Scientist: The target is a helix-turn-helix transcriptional regulator from Arcobacteraceae.

Target sequence: MSNINNTQKLLRANQVAKYLGIGLSTVWLYAKQGKITPIKLSHRVTAFYLDEINKKFGIDEVEKSLNGGAL

Starting antibody Fv: VH: QVQLQQPGAELVMPGASVKLSCKASGYTSTDDSMHWVKQRPGEGLEWIGEISPEKGDTNDNQKFKGKATLTVDKSSSTAYMQLSSLTSEDSAVYYCARLRWGIGGPYAIDYWGQGTSVTVSS VL: DIQMTQSPSSLSASLGGKVTITCKASQDIYDALAWYQHKPGKGPRLLIHYASILQPGIPSRFSGSGSGRDYSFSISNLEPVDIATYYCLQLDGSVTFGAGTKLELK

Modelled complex:
Amino acid sequence: MSNINNTQKLLRANQVAKYLGIGLSTVWLYAKQGKITPIKLSHRVTAFYLDEINKKFGIDEVEKSLNGGAL
Amino acid sequence: QVQLQQPGAELVMPGASVKLSCKASGYTSTDDSMHWVKQRPGEGLEWIGEISPEKGDTNDNQKFKGKATLTVDKSSSTAYMQLSSLTSEDSAVYYCARLRWGIGGPYAIDYWGQGTSVTVSS
Amino acid sequence: DIQMTQSPSSLSASLGGKVTITCKASQDIYDALAWYQHKPGKGPRLLIHYASILQPGIPSRFSGSGSGRDYSFSISNLEPVDIATYYCLQLDGSVTFGAGTKLELK
Repeated sequence: MSNINNTQKLLRANQVAKYLGIGLSTVWLYAKQGKITPIKLSHRVTAFYLDEINKKFGIDEVEKSLNGGAL
Repeated sequence: QVQLQQPGAELVMPGASVKLSCKASGYTSTDDSMHWVKQRPGEGLEWIGEISPEKGDTNDNQKFKGKATLTVDKSSSTAYMQLSSLTSEDSAVYYCARLRWGIGGPYAIDYWGQGTSVTVSS
Repeated sequence: DIQMTQSPSSLSASLGGKVTITCKASQDIYDALAWYQHKPGKGPRLLIHYASILQPGIPSRFSGSGSGRDYSFSISNLEPVDIATYYCLQLDGSVTFGAGTKLELK
């Protein structure tokens, strides 16, 4: 089952920072620049689509999963 | 330099209302929100609610529904909290505090007023 | 509603020592947690935000860590100026303080 539904996974800003290996302020800078799209889930709760992040940063989901080791 | 100016003390009668003020200066961001926090003598800090000064939208702790009403006067950069139907349980110090927005991250309550001491007595 | 359980309620420690305070959230708060110092007659002071990010101007002897539901705050090399009550605050949508920890020196 590949996972179009799995590619709708949402990450919070701290998870994006850890996933990309960047600072939290850089995540918010990218959101301001339109490099990633902030999704408002509720008042002051913002998330980001994992699929968009993988596409925008050239990340292969299969490769990331294998390299994560905790698969 | 960010400053949040609050009156030092208010003495009020049971059953009355009081309107507490918080005058903001030293910053120009319209995306910041103003938060209100209660502390009774010998007790911890308790969040009351917040207001967006630009839009007037509020987000309130359900515990304070009907007790606290948050407003802003944008022209004077002053936030207000009205406390109604005062009882001895409302005797406390009330702080206003700013939630910072911006490139450095939107999620810090970083500047606080010195608090207004409200005493409800007969 | 997110509940914050802060422990302990009070501490007694020696100058130069180290203390650790914990906060546990009732659900994942995605590192949206801050630590405050509160002294009588003053407004609270932000020490740490996003669980581990030290506020500019705060000494490095203050530190924070944790993730998910479990967060810790430590002060090393305790000084007399550190006598205060310390609070955690969660900011994941709603806003909830921990009950506080009163720090006293022996």

Colleague: Everything said here about structures and binding comes from computed predictions, not from measurement.

Scientist: Numbering each chain sequentially, what does light-chain Y30->F/D92->F do?

Colleague: It brings a large predicted loss. In the template, Y30 in CDR-L1 rests against the target's R12 and Q15, and its backbone hydrogen-bonds to N14. D92 in CDR-L3 forms a salt bridge with that same arginine. The mutant has no reliable pose, but phenylalanine cannot replace the aspartate's charge, which may matter more than the missing tyrosine hydroxyl.

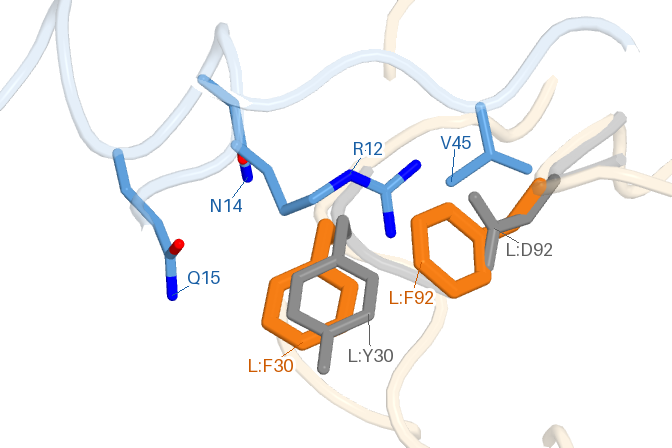
Light-chain Y30->F/D92->F overlaid on the template's pose near target R12, N14 and Q15, with old side chains gray, new ones orange and target residues blue. In every panel, a dashed line is a polar contact in that particular model; a bond that most other predictions lack is treated as absent in the text.

Scientist: What about heavy-chain I103->M/Y107->R, both in CDR-H3?

Colleague: Computed binding goes down sharply. I103 only grazes the target's W28 and K32, whereas Y107 lies against W28 and R44. The mutant's placement is uncertain. I suspect that trading an aromatic ring for a positive charge beside the target's arginine is costly, though the methionine may contribute.

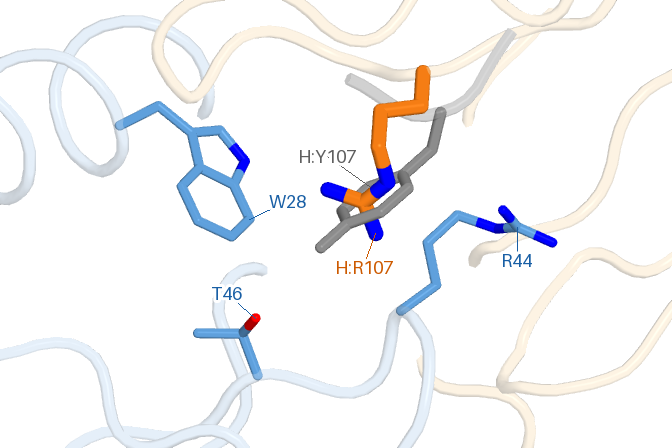
Heavy-chain Y107->R overlaid on the template's pose, with target W28, R44 and T46.

Scientist: And heavy-chain Y107->Q with light-chain Y50->F?

Colleague: That mutant is a poorer predicted binder, without a dependable pose. Glutamine avoids the positive charge but still gives up the broad ring that meets the target's W28 and R44. Light-chain Y50, in CDR-L2, touches the target's L24, a contact phenylalanine could plausibly keep, so the lost heavy-chain ring is the likelier cause.

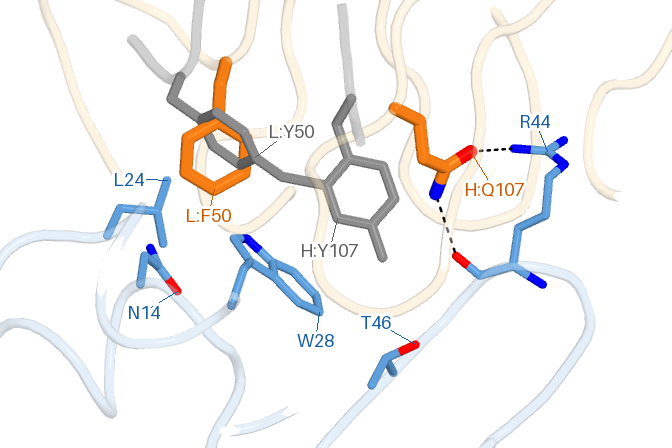
Heavy-chain Y107->Q and light-chain Y50->F, with target L24, W28 and R44.

Scientist: How does heavy-chain H35->Y/E50->R fare?

Colleague: The predicted loss is large. E50 in CDR-H2 packs against and hydrogen-bonds to the target's H43, and makes a salt bridge with R44, which H35 in CDR-H1 only brushes. No convincing pose emerges. Reversing the charge probably turns attraction into repulsion, and the larger tyrosine could add crowding.

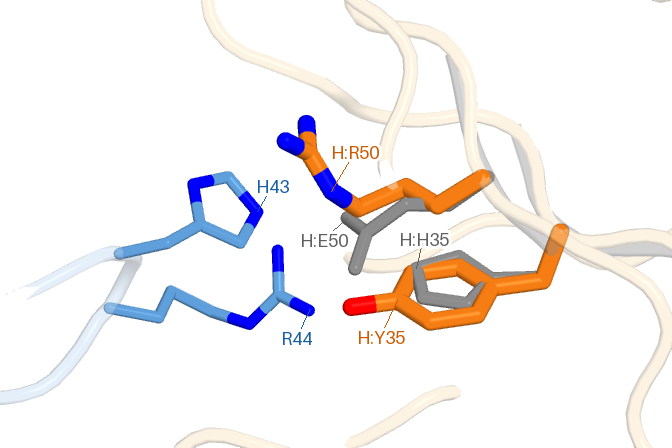
Heavy-chain H35->Y/E50->R overlaid on the template's pose, with target H43 and R44.

Scientist: What happens with heavy-chain P106->L and light-chain D92->S?

Colleague: Computed binding falls a long way, and the mutant cannot be placed with confidence. Serine lacks the charge that pairs D92 with the target's R12. P106 has only a glancing contact with the target's W28, but proline restricts the backbone, so replacing it might also loosen CDR-H3.

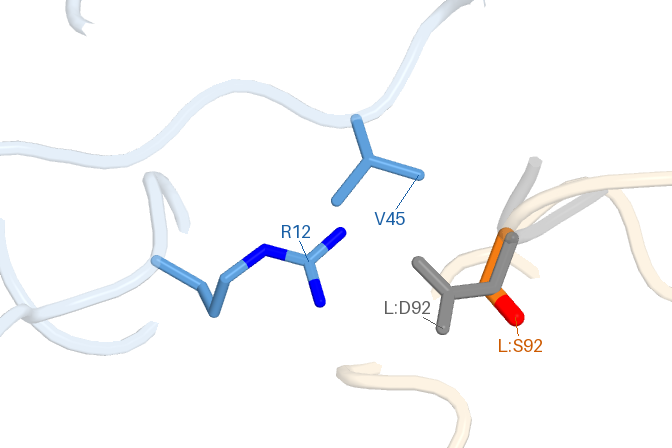
Light-chain D92->S overlaid on the template's pose, with target R12 and V45.

Scientist: Suppose we take light-chain Y30->Q/D92->Q.

Colleague: We get a much poorer predicted binder, with no trustworthy pose. Glutamine can hydrogen-bond, but it supplies neither the ring that lies on the target's R12 and Q15 nor the negative charge opposite R12. Polarity alone seems insufficient here.

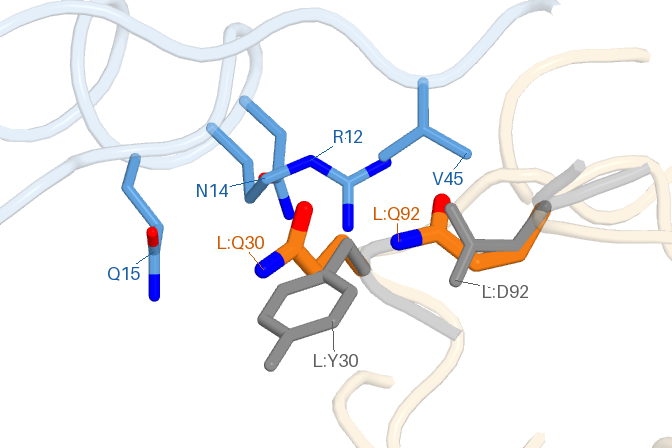
Light-chain Y30->Q/D92->Q overlaid on the template's pose, with target R12, N14 and Q15.

Scientist: And light-chain Y30->Q/G93->S, which leaves the aspartate in place?

Colleague: This is also a large predicted loss. Y30's ring is removed from beside the target's R12 and Q15, while G93 in CDR-L3, which skims the target's H43, R44 and V45, acquires a side chain. That might crowd the loop or restrict its backbone, but the pose is too uncertain to tell.

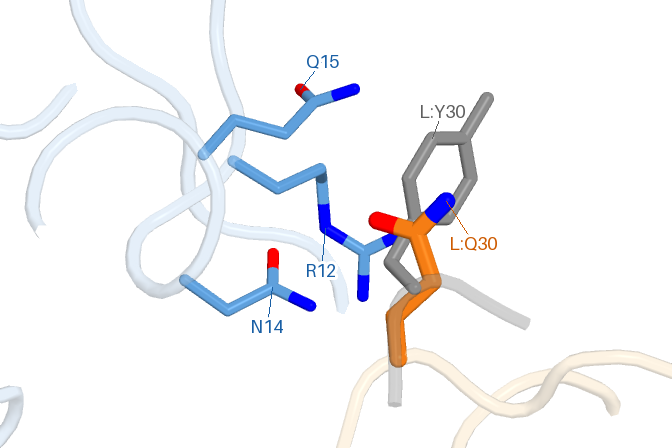
Light-chain Y30->Q, with target R12, N14 and Q15.

Scientist: What does light-chain D31->N/D92->S give?

Colleague: Computed binding goes down steeply. D31 in CDR-L1 sits against the target's N14 and hydrogen-bonds to it. Asparagine could do that in principle, but together these mutations remove two negative charges, including the partner of the target's R12. That is a plausible cause, although there is no settled pose to check.

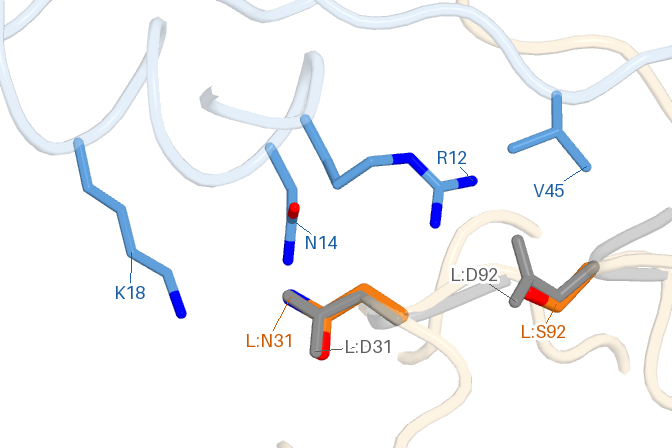
Light-chain D31->N/D92->S overlaid on the template's pose, with target R12, N14 and K18.

Scientist: How about heavy-chain S33->A/L99->E?

Colleague: It gives a large predicted gain and becomes the template. L99 in CDR-H3 simply packs against the target's R44, whereas E99 forms a salt bridge with it. S33 in CDR-H1 hardly reaches that arginine, and A33 makes no lasting contact. Elsewhere, heavy-chain N59 gains a hydrogen bond to the target's H43, and light-chain Y50 and I53 pick up the target's W28 and S25, respectively. Heavy-chain Y107 leaves W28. The new charge pair is the natural explanation, though the alanine's share is unknown.

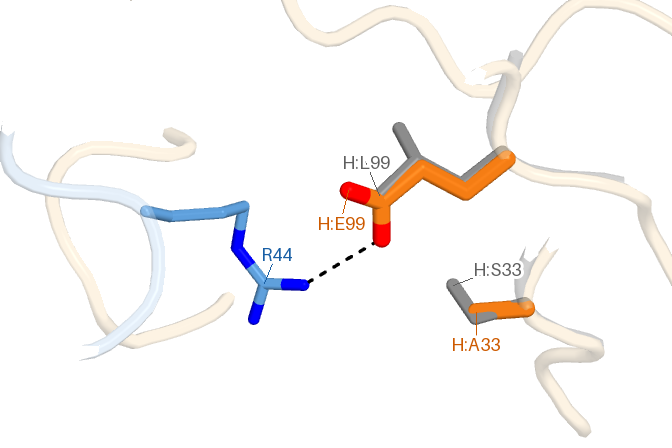
Heavy-chain S33->A/L99->E with target R44, the earlier binder overlaid on the mutant's pose.

Scientist: On that template, what does light-chain Y30->H/G93->R do?

Colleague: Computed binding goes down. H30 keeps the packing on the target's R12 and adds a hydrogen bond. R93 hydrogen-bonds through its backbone to the target's R44, as the glycine does, and also touches V45. Heavy-chain N59 and light-chain V95 gain packing on the target's H43 and R44, respectively. These contacts don't explain the loss, though extra positive charge near R44 might.

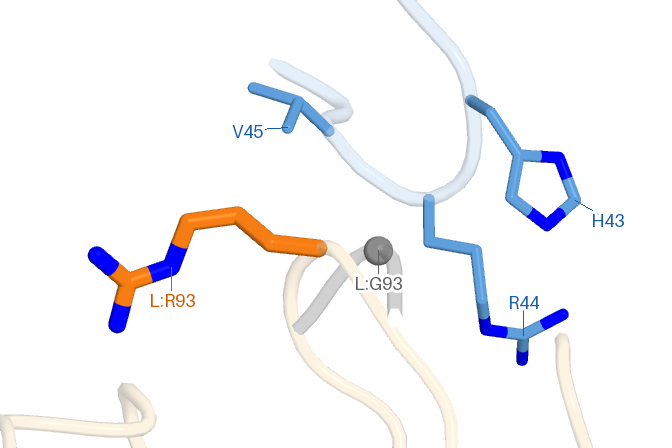
Light-chain G93->R, with target H43, R44 and V45.

Scientist: And heavy-chain P106->W/Y107->W?

Colleague: It is a far poorer predicted binder. W106 takes over the proline's packing on the target's W28. W107 stays on the target's R44, exchanging the tyrosine's hydrogen bond to T46 for one to R44's backbone. Other CDR-H3 residues gain contacts, but heavy-chain E50 loses its hold on the target's H43, and N59 loses its hydrogen bond there. The bulky rings may shift the fit at CDR-H2's expense.

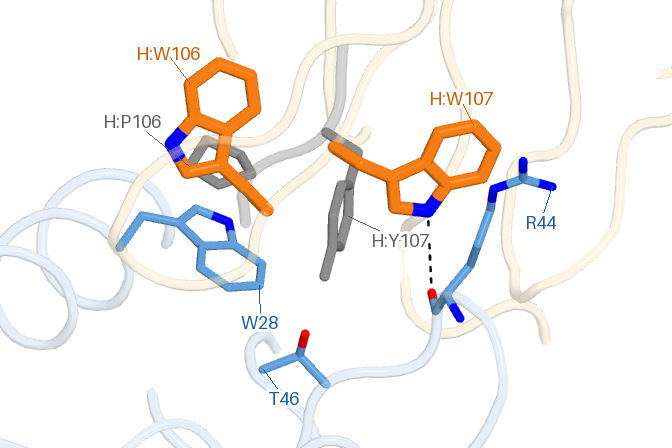
Heavy-chain P106->W/Y107->W, with target W28, R44 and T46.

Scientist: What comes of heavy-chain I103->S/P106->M?

Colleague: A predicted loss. Serine gives up I103's faint contacts with the target's A31 and P38, and methionine lies on the target's L24, where proline lies on W28. Backbone hydrogen bonds appear elsewhere, but heavy-chain E50 and N59 lose contacts with the target's H43, and Y107 loses its bond to T46. Remodelling this loop again seems to disturb its neighbours.

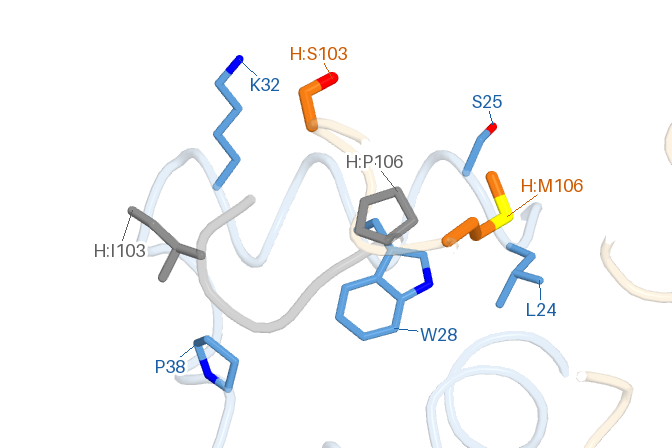
Heavy-chain I103->S/P106->M, with target L24, W28, K32 and P38.

Scientist: What about heavy-chain E99->F with light-chain G93->S?

Colleague: Computed binding drops heavily, and no clear pose remains. Both positions serve the target's R44 in the template, E99 through its salt bridge and G93 through a backbone hydrogen bond. Phenylalanine cannot form that bridge, which fits the idea that the acid matters, but the serine could also be responsible.

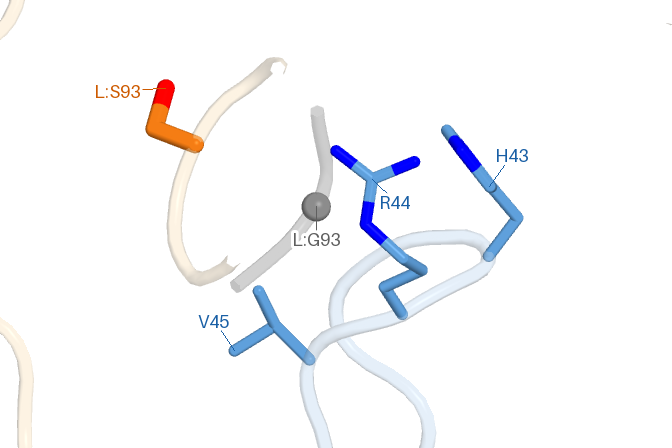
Light-chain G93->S, with target H43, R44 and V45.

Scientist: And heavy-chain G104->R with light-chain S94->D?

Colleague: The result is a large predicted loss. G104's backbone hydrogen-bonds to the target's T46, while R104 finds no stable partner. D94, like the serine, scarcely meets the target's R44. Despite some new contacts elsewhere, heavy-chain N59 loses its hydrogen bond to the target's H43 and light-chain I53 leaves S25. CDR-H3 may depend on glycine's flexibility, and the added acid forms no salt bridge to compensate.

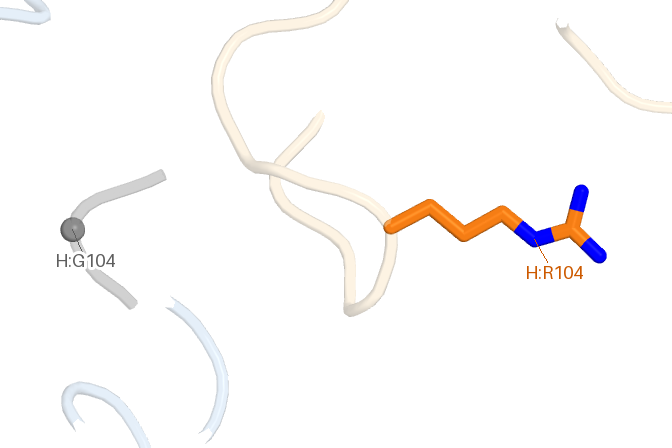
Heavy-chain G104->R, with the template overlaid on the mutant's pose and no target residue near enough to draw.

Scientist: How does heavy-chain E54->G with light-chain Y30->N compare?

Colleague: It is a poorer predicted binder. Position 54 in CDR-H2 has no persistent target contact as either residue. N30 still touches the target's R12, though asparagine offers less surface than tyrosine. Heavy-chain N59 loses its hydrogen bond to the target's H43. Either the smaller side chain or a looser CDR-H2 could account for the result.

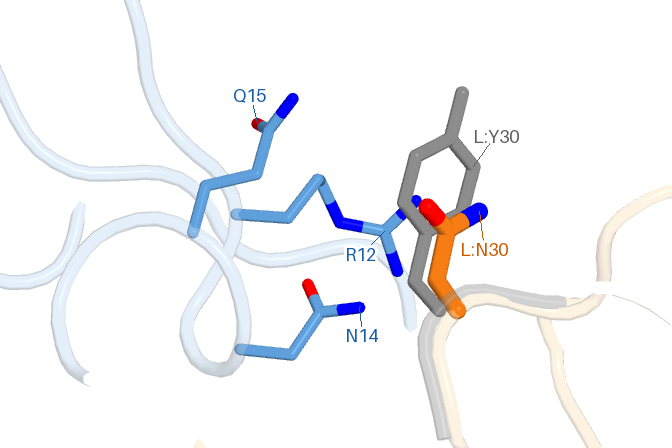
Light-chain Y30->N, with target R12, N14 and Q15.

Scientist: What does heavy-chain Y107->F/A108->I do?

Colleague: Computed binding goes up, and this mutant becomes the template. F107 keeps the ring against the target's R44 while giving up the hydrogen bond to T46, so that bond appears dispensable. Neither A108 nor I108 contacts the target consistently, and heavy-chain N59 gains packing on the target's H43. Isoleucine might brace CDR-H3 from within, but the contacts don't show which mutation helps.

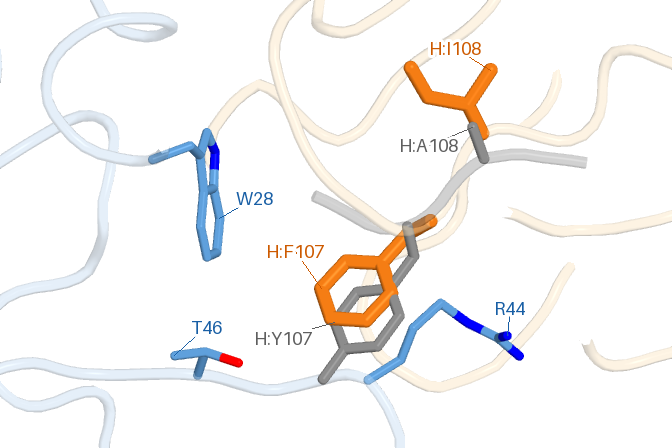
Heavy-chain Y107->F/A108->I, with target W28, R44 and T46.

Scientist: From there, what about heavy-chain N59->Y/F107->P?

Colleague: That is a predicted loss. Y59 still rests on the target's H43 and P107 on R44, but heavy-chain W101 no longer packs against the target's W28. Proline has no aromatic face and constrains the backbone, so it may displace that part of CDR-H3. The tyrosine's effect can't be separated out.

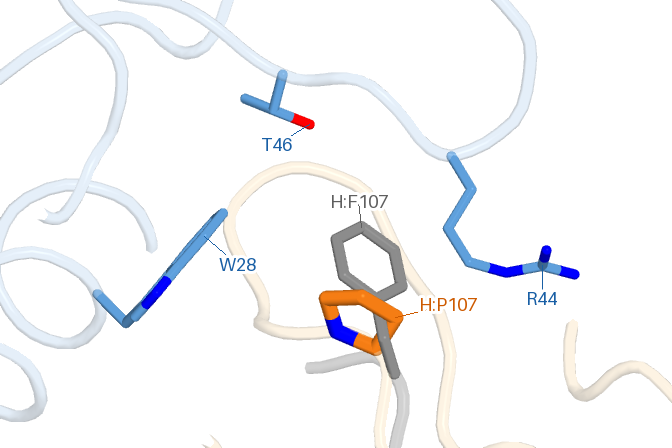
Heavy-chain F107->P, with target W28, R44 and T46.

Scientist: And heavy-chain G104->F with light-chain Y30->N?

Colleague: Computed binding goes down. In this template G104 only brushes the target's S25 and W28, whereas F104 packs on P38, K40 and T46, with a backbone hydrogen bond to T46. However, heavy-chain W101 leaves the target's W28 and N59 leaves H43. Light-chain N30 keeps the target's R12 but loses Q15. The new patch apparently does not repay the contacts given up.

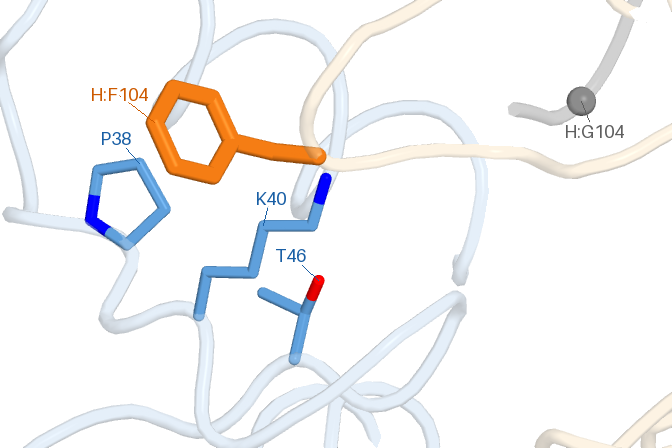
Heavy-chain G104->F with target P38, K40 and T46, the template overlaid on the mutant's pose.

Scientist: Which design is best overall?

Colleague: The one carrying heavy-chain S33->A/L99->E/Y107->F/A108->I, with the light chain unchanged. It is a far better predicted binder than the start, and its interface is modelled with confidence.

Its sequence is: VH: QVQLQQPGAELVMPGASVKLSCKASGYTSTDDAMHWVKQRPGEGLEWIGEISPEKGDTNDNQKFKGKATLTVDKSSSTAYMQLSSLTSEDSAVYYCARERWGIGGPFIIDYWGQGTSVTVSS VL: DIQMTQSPSSLSASLGGKVTITCKASQDIYDALAWYQHKPGKGPRLLIHYASILQPGIPSRFSGSGSGRDYSFSISNLEPVDIATYYCLQLDGSVTFGAGTKLELK

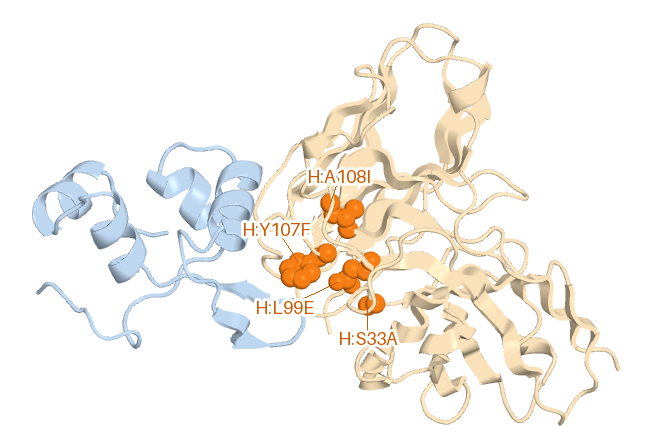
The whole final complex, with the target pale blue, the binder pale orange and side chains that differ from the start as orange spheres.

Scientist: So what does this target want from a binder?

Colleague: The predictions favor acids and aromatic rings around its arginines. The target's R44 takes salt bridges from heavy-chain E50 and E99, packing from heavy-chain F107 and light-chain L91, and a backbone hydrogen bond from light-chain G93. Beside it, the target's H43 is held by heavy-chain E50 and N59. The target's R12 is best served by light-chain D92 and the ring of Y30, which also covers Q15, while light-chain D31 hydrogen-bonds to the target's N14.

The target's L24 and W28 suit nonpolar surfaces. Light-chain Y50 covers both, and heavy-chain P106 and W101 lie on W28, with W101 also reaching the target's K32.

The predictions argue against removing those acids, placing positive charge near the target's R44, replacing light-chain G93 or heavy-chain G104, and enlarging heavy-chain P106. Heavy-chain position 107 does best with a single aromatic ring. Because the mutations come in pairs, these single-position preferences are inferences, but extra contacts repeatedly fail to improve computed binding when the hold on the target's H43 or W28 weakens.